Client: My target is a plasmid stabilization protein from the Parcubacteria group, possibly just one domain of it, and my binder is a nanobody.

Target: MHRKLLFLHLSENDAREIAAYIADDNPTAAQRFRAAFGETTELLLRMPHIGSLRVSGKLALEDIRVVPVKDFERYFIFYRPIDEDIEIVRVLHGARDYASPF

Starting nanobody: QVQLQESGGGLVQAGDSLRLSCTTSGSIYGSYRMGWFRQAPGEEREFGASIDIFDTTTYADSVKGRFTISRDNAKNTVYLQMNSLKAEDTAVYYCAASDGFDARRASDYDYWGQGTQVTVSS

Computed backbone of the complex, before any changes:
């Protein structure tokens, strides 16, 4: 298996902004978030279909799947398996309606 | 397929500074980690520095405190600022990209530039 993580620039910004937000309040938690994010994306490389398929709105038409970040379960990685790779589309806080931003 | 192009190498004197650049192209994506490696004649490629998507940096002991890796996402460019250069820093410097979380070995990097020569004369 030679899957790659393909970060859309918006998703890179999402992840960076979340880590910065957490760091403003708790730098140690921000370090844990970065590690947990990496662990979660490595899981996606091994199990691309583990995330829940979004079944409503535009997300269902684009095969967008969602997985919570390990230990930071209010934060979600929105991703799509593409051929043999994993496209990271967004990283968002779970209190929002995600059907609209796509 | 992502393409990496190094620039900024050259001949300098010991004690000088030099900044290398690595520009990525051919992709709408970033990579999880970017790194700089170097290879002196007859040696294996040696890890120098890396930077991840969170701007977390890692350095080899031999360059720590003298080299700084940074990036400018607007220009799709990663930099290696090399200060207080020594004769033993003479090498071909390679930019590389990896999708792996922990990538210190050359075998952990999937994409490589062609290299840029840095020569430090005494």
């Amino acid at each position: 298996m030679h899957r790659k993580l393909l970060f859309l620039h918006l998703s890179e910004n999402d992840a960076r902004e979340i880590a910065a937000y957490i760091a403003d309040d708790n730098p140690t938690a921000a370090q844990r978030f970065r590690a947990a994010f990496g662990e979660t994306t490595e899981l996606l490389l091994r199990m691309p279909h583990i995330g829940s398929l979004r079944v409503s709105g535009k997300l269902a038409l684009e095969d967008i799947r969602v997985v919570p970040v390990k230990d930071f379960e209010r934060y979600f990685i929105f991703y799509r398996p593409i051929d043999e790779d994993i496209e990271i589309v967004r990283v968002l806080h779970g209190a929002r309606d995600y059907a609209s931003p796509f | 397929q992502v393409q990496l192009q190094e620039s900024g190498g050259g001949l300098v004197q010991a004690g000088d500074s030099l900044r290398l650049s690595c520009t990525t192209s051919g992709s709408i994506y970033g990579s999880y980690r970017m790194g700089w490696f170097r290879q002196a004649p007859g040696e294996e490629r040696e890890f120098g520095a890396s930077i991840d998507i969170f701007d977390t940096t890692t350095y080899a002991d031999s360059v720590k405190g003298r080299f700084t890796i940074s990036r400018d996402n607007a220009k799709n460019t990663v930099y290696l600022q090399m200060n207080s250069l020594k004769a033993e820093d003479t090498a071909v410097y390679y930019c590389a990209a990896s999708d792996g979380f922990d990538a210190r070995r050359a075998s952990d990097y999937d994409y490589w530039g062609q290299g840029t020569q840095v020569t430090v004369s005494s």

Where is the site?

Consultant: It spans the target's N-terminal strand, including K4 to F7, the neighbouring strand residue E87, and helical surfaces around R16 and F37. Numbering is sequential along each chain, not by an antibody scheme. All structures and binding outcomes here are computed, with nothing measured.

Client: Take Y32V+Y111W. In the nanobody, CDR1's Y32 rests on target F7, and CDR3's Y111 hydrogen-bonds to target K4. Does this mutant hold on any differently?

Consultant: Yes, it is predicted to hold on better, and becomes the incumbent, our best design so far. V32 touches target L5 and F7, W111 lies against K4, and binder F101 gains target F37. Closer nonpolar packing may explain it, though neither replacement is tested alone.

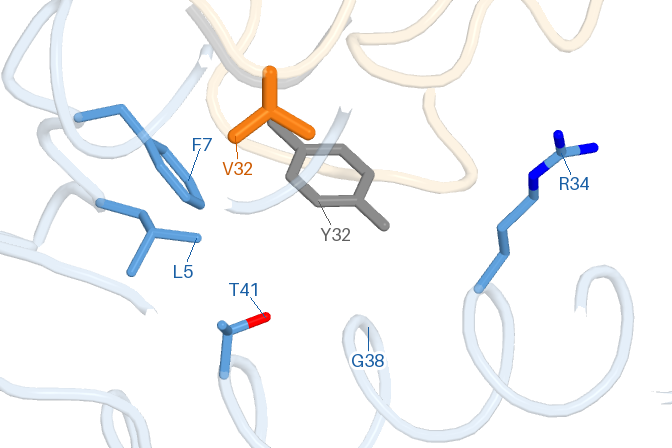
Y32V near target L5, F7 and T41, with the old side chain gray, the new one orange and target residues blue. Here and below, any dashes link polar atoms that lie close in one sampled model; the discussion ignores those that don't recur across predictions.

Client: Summarise the consequence of G30H+I53D+F54T. G30 bonds backbone to backbone with target F7. In CDR2, I53 touches target F7 and E12 and bonds to R16 through its backbone, while F54 nestles among A15, R16, A19, F33, R34 and F37.

Consultant: Greatly reduced predicted binding, with no reliable pose. Polar side chains probably suit that largely nonpolar pocket poorly, but the three replacements cannot be separated.

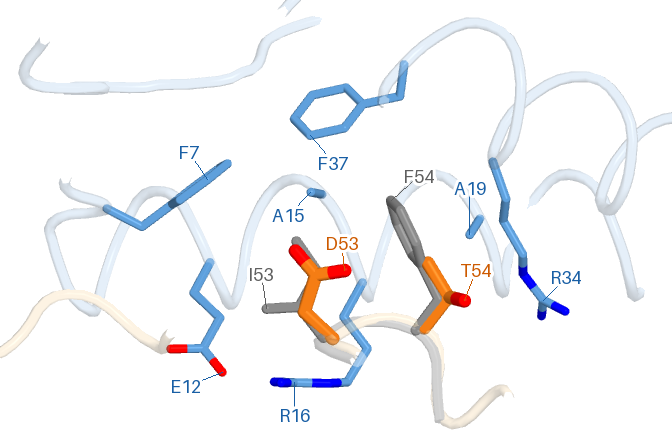
F54T and I53D overlaid on the earlier pose, near target E12, R16 and F37.

Client: I28 in CDR1 leans on target L8, and D110 in CDR3 grazes target K4. Would I28F+D110Q improve our hit?

Consultant: No, it is a predicted setback. F28 only brushes target F7, L8 and H9, and Q110 makes no lasting contact. The ring may fit poorly, or the lost negative charge near K4 may matter.

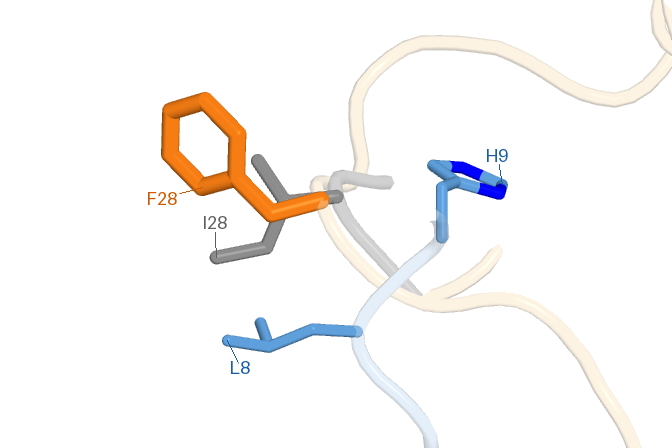
I28F beside target L8 and H9.

Client: Y29 in CDR1 lies against target L6, F7, L8 and E87, hydrogen-bonding to E87. F54 fills the helical pocket, and D110 grazes K4. Would Y29L+F54L+D110E be preferred?

Consultant: No, the incumbent is predicted to bind far better, and the mutant finds no dependable pose. Leucine is still hydrophobic, but probably cannot reproduce the broad contacts of these rings.

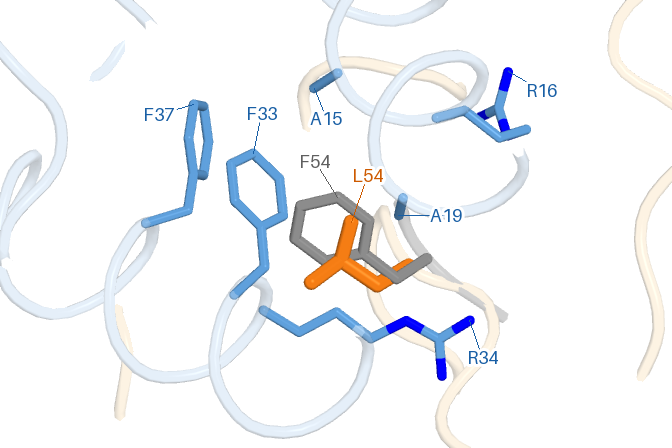
F54L overlaid on the earlier pose, among target A15, A19, F33 and F37.

Client: S27 in CDR1 skims target H9, I53 sits by target F7, E12 and R16, and D99 in CDR3 rests on target K4. Is S27G+I53V+D99E deleterious?

Consultant: Yes, severely so in the prediction, with no trustworthy pose. The replacements look mild, and the contacts don't reveal which is responsible.

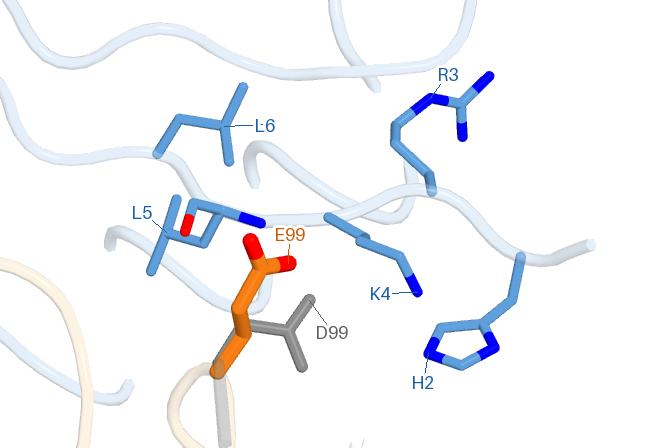
D99E overlaid on the earlier pose, beside target H2 through L6.

Client: Y29F removes only the hydroxyl from the tyrosine that bonds to target E87. Stronger or weaker?

Consultant: Far weaker, the model predicts, and the pose becomes uncertain. Since the ring remains, the hydroxyl's bond to the E87 carboxylate probably helps anchor the loop.

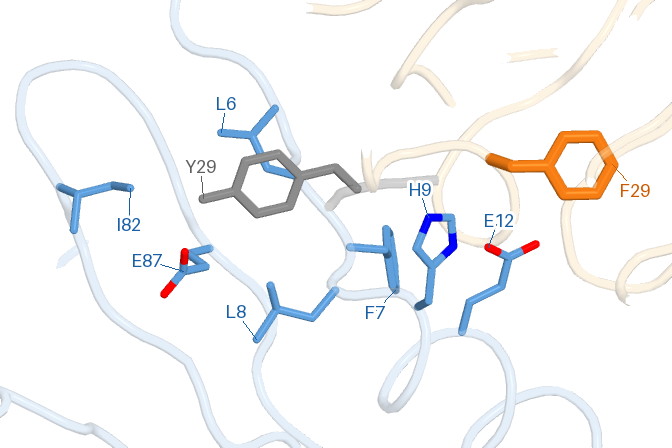
Y29F overlaid on the earlier pose, near target L6, L8 and E87.

Client: Y29D+G30D changes that tyrosine and the glycine paired with target F7. Does the grip change?

Consultant: Yes, it is predicted to lose hold badly, with no credible pose. The ring and hydroxyl are gone, and the new carboxylates could be repelled by target E87 and E12.

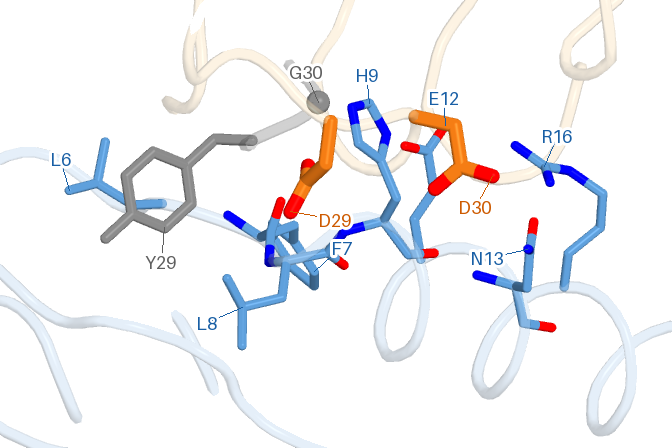
Y29D and G30D overlaid on the earlier pose, near target F7, L8 and E12.

Client: Summarise the effect of D99S, where the aspartate rests on target K4.

Consultant: Enhanced predicted binding, making this the incumbent. S99 touches target L5 as well as K4, and binder D110 settles against K4. A small, neutral side chain seems to fit this strand better, even with a lysine nearby.

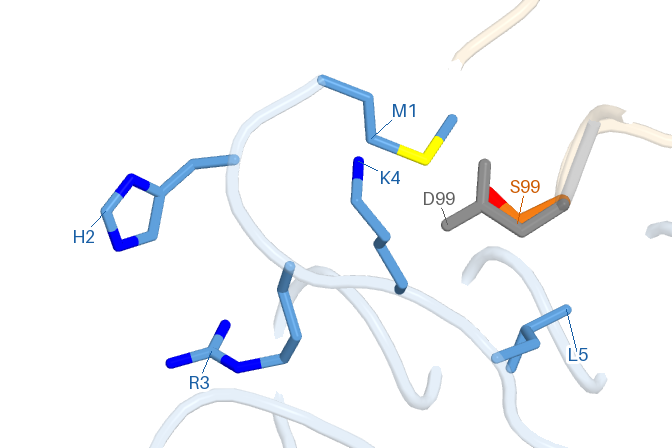
D99S beside target M1 through L5.

Client: Would Y29L+D110Y be an improvement? Y29 bonds to target E87, and D110 now lies against target K4.

Consultant: No, a setback in the model. L29 keeps target L6 and L8 but loses F7 and E87. Y110 reaches target H2 and K4, and binder S99 bonds to the L5 backbone, while V32 loses L5. The new contacts apparently cannot make up for the missing tyrosine.

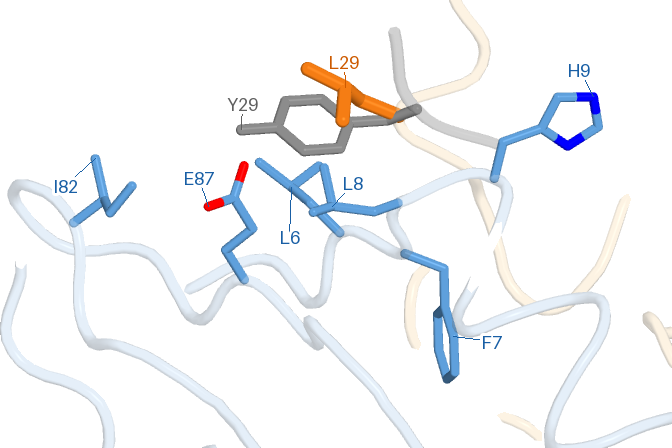
Y29L near target L6, L8 and E87.

Client: G30 has only its backbone bond to target F7. Would G30T be preferred?

Consultant: No, neither is predicted to bind better, so the incumbent stays. T30 keeps that bond, touches target F7 and E12, and hydrogen-bonds to E12. Threonine fits, but extra contacts need not bring a gain.

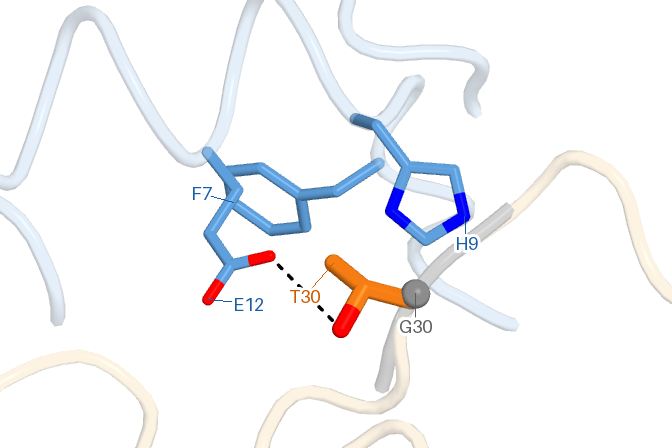
G30T beside target F7, H9 and E12.

Client: F101 in CDR3 covers target F37 and G38. Is F101V deleterious?

Consultant: Yes, strongly so in the prediction. V101 keeps G38 and meets target E42, including through a backbone hydrogen bond, but loses F37. Glycine leaves a flat patch on a helix, and valine is probably too short to cover it and reach the adjacent ring.

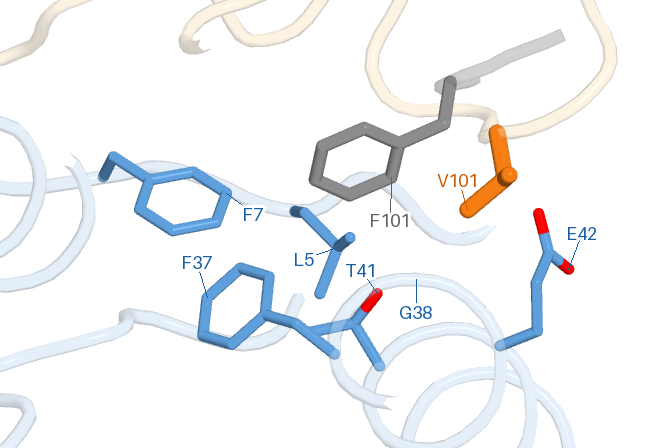
F101V near target F37, G38 and E42.

Client: G30 pairs with target F7, I53 meets target F7, E12 and R16, and F54 occupies the helical pocket. Is G30M+I53H+F54M stronger or weaker?

Consultant: Much weaker by prediction, without a convincing pose. Flexible methionine may substitute poorly for the rigid ring at 54, though either other replacement could be responsible.

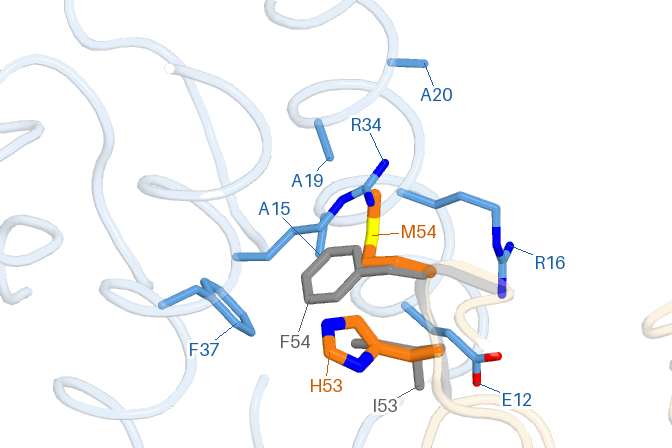
F54M and I53H overlaid on the earlier pose, near target E12, R16, A19 and F37.

Client: T58 in CDR2 has no consistent target contact. Does T58E hold on any differently?

Consultant: Not really; predicted binding is about the same, and the incumbent stays. E58 also remains clear of the target, which probably explains it. Binder S27 gains a backbone bond to target H9, without evident benefit.

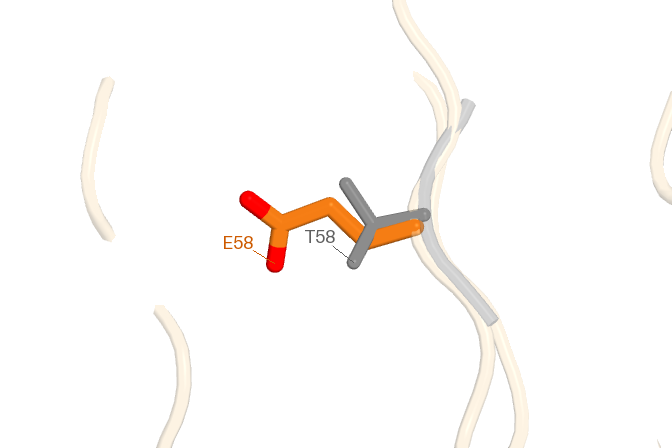
T58E, with no target residue near enough to draw.

Client: Summarise Y29S+V32Y+A106P. Y29 bonds to target E87, V32 touches target L5 and F7, and A106 in CDR3 has no regular contact.

Consultant: Sharply reduced predicted binding, with no settled pose. Serine has a hydroxyl but probably lacks the reach to E87. The restored tyrosine at 32 or the loop-stiffening proline could also contribute.

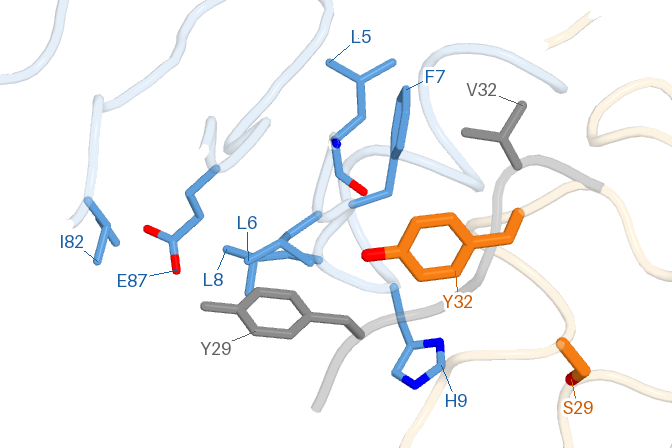
Y29S and V32Y overlaid on the earlier pose, near target L5, F7 and E87.

Client: I28 leans on target L8, G30 pairs with target F7, and T58 is off the interface. Would I28V+G30T+T58E improve our hit?

Consultant: Yes, a large predicted improvement, and it becomes the incumbent. V28 lightly touches target F7, L8 and H9. T30 keeps the F7 bond and rests against H9 and E12, while E58 stays clear. Binder T24 and S27 gain backbone bonds to H9, and S31 bonds to the L5 backbone. Binder V32 loses L5, and binder R71 loses a salt bridge to E12.

CDR1 seems to seat better along the strand. G30T and T58E are each neutral alone, which points to I28V or the combination, but I28V is never isolated.

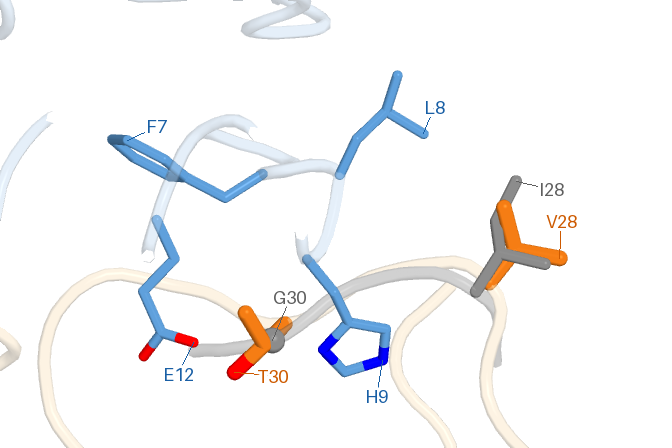
G30T and I28V beside target F7, L8, H9 and E12.

Client: S99 touches target K4 and L5 and bonds to the L5 backbone, while D110 lies against K4. Would S99Y+D110L be preferred?

Consultant: No, the incumbent is predicted to bind far better. Y99 touches target H2 and K4 and pairs with the L5 backbone, and L110 still meets K4. But the pose shifts, and binder T24, S27 and T30 lose target H9. Bulk at 99 may lever the nanobody aside, though the lost charge at 110 could matter too.

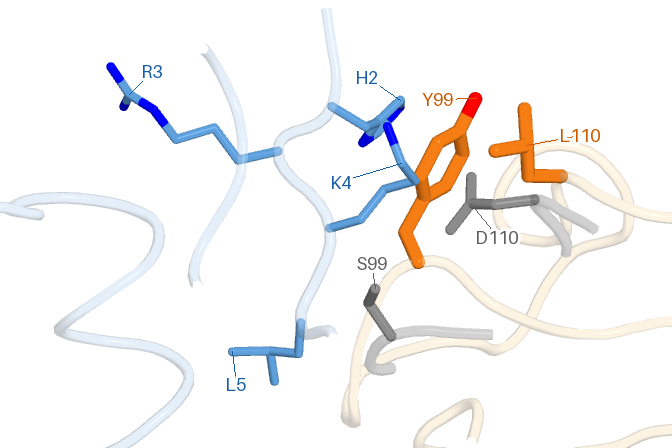
S99Y and D110L beside target H2 through L5.

Client: Y29 still lies against target L6, F7 and L8 and bonds to E87. Is Y29G deleterious?

Consultant: Yes, heavily so in the model. G29 makes only a backbone bond to F7. Binder T24 and T30 lose target H9, and T30's packing against E12 gives way to a hydrogen bond. Binder V2 finds target L6 and N76 bonds to H9, but these apparently cannot replace the tyrosine's packing and E87 bond.

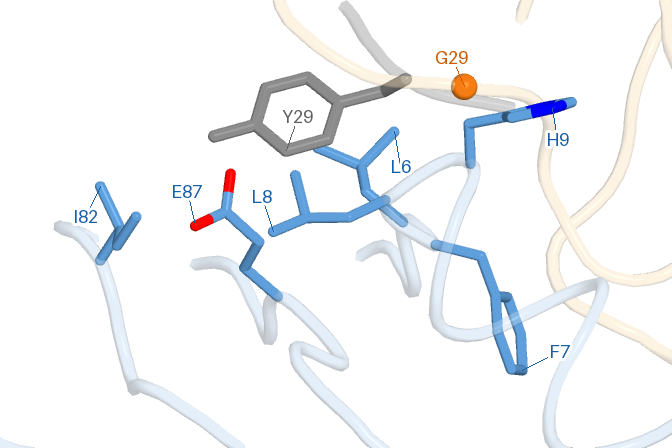
Y29G near target L6, L8 and E87.

Client: Y29 bonds to target E87, V32 touches target F7, and W111 lies against target K4 and L6. Is Y29F+V32Y+W111Y stronger or weaker?

Consultant: Far weaker in the prediction, with no reliable pose. Y29F alone does the same to an earlier incumbent, so this says little about the two reversions.

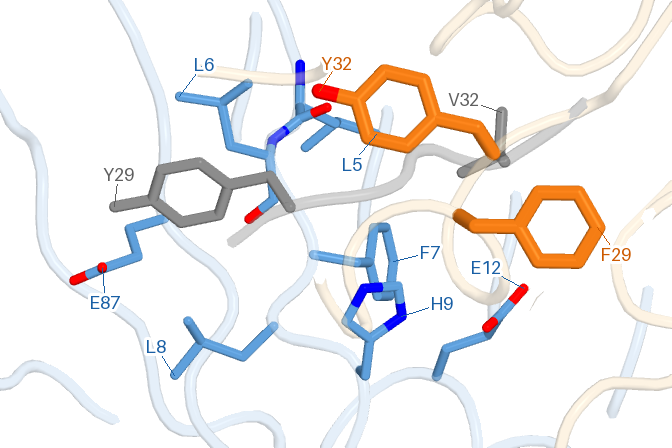
Y29F and V32Y overlaid on the earlier pose, near target L5, F7 and E87.

Client: Which design is best overall?

Consultant: The one carrying I28V+G30T+Y32V+T58E+D99S+Y111W. It is predicted to bind far better than the start, with a confidently modelled interface.

Final nanobody: QVQLQESGGGLVQAGDSLRLSCTTSGSVYTSVRMGWFRQAPGEEREFGASIDIFDTTEYADSVKGRFTISRDNAKNTVYLQMNSLKAEDTAVYYCAASSGFDARRASDYDWWGQGTQVTVSS

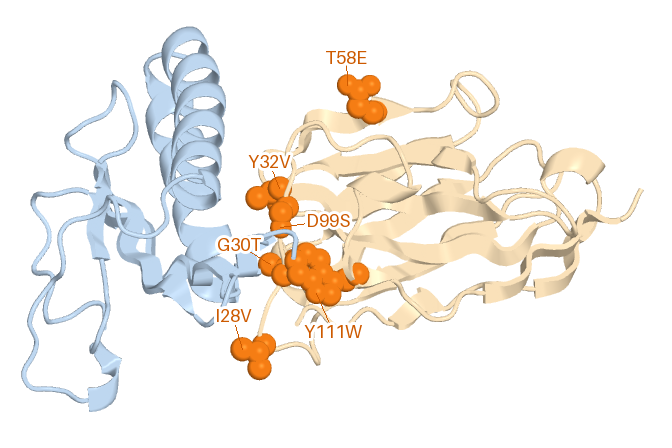
The final complex, with the target pale blue, the binder pale orange and side chains that differ from the start as orange spheres.

Client: What does this target want from a binder?

Consultant: The predictions favor tyrosine at binder 29, covering target L6 to L8 and bonding to E87; every mutant that changes it fares worse. They also favor phenylalanine at 101 over target F37 and G38, and small, neutral serine at 99 beside K4 and L5. I53 and F54 appear worth keeping against the helices, although they are only changed alongside other residues.

With support only from combinations, the predictions favor compact valines at 28 and 32, threonine at 30 with its backbone bond to target F7, and tryptophan at 111 against K4 and L6. Keep D110 near K4 provisionally, while 58 accepts threonine or glutamate. Avoid removing the hydroxyl at 29 or shrinking the ring at 101, and be wary of non-aromatic residues at 54 and bulk at 28 or 99.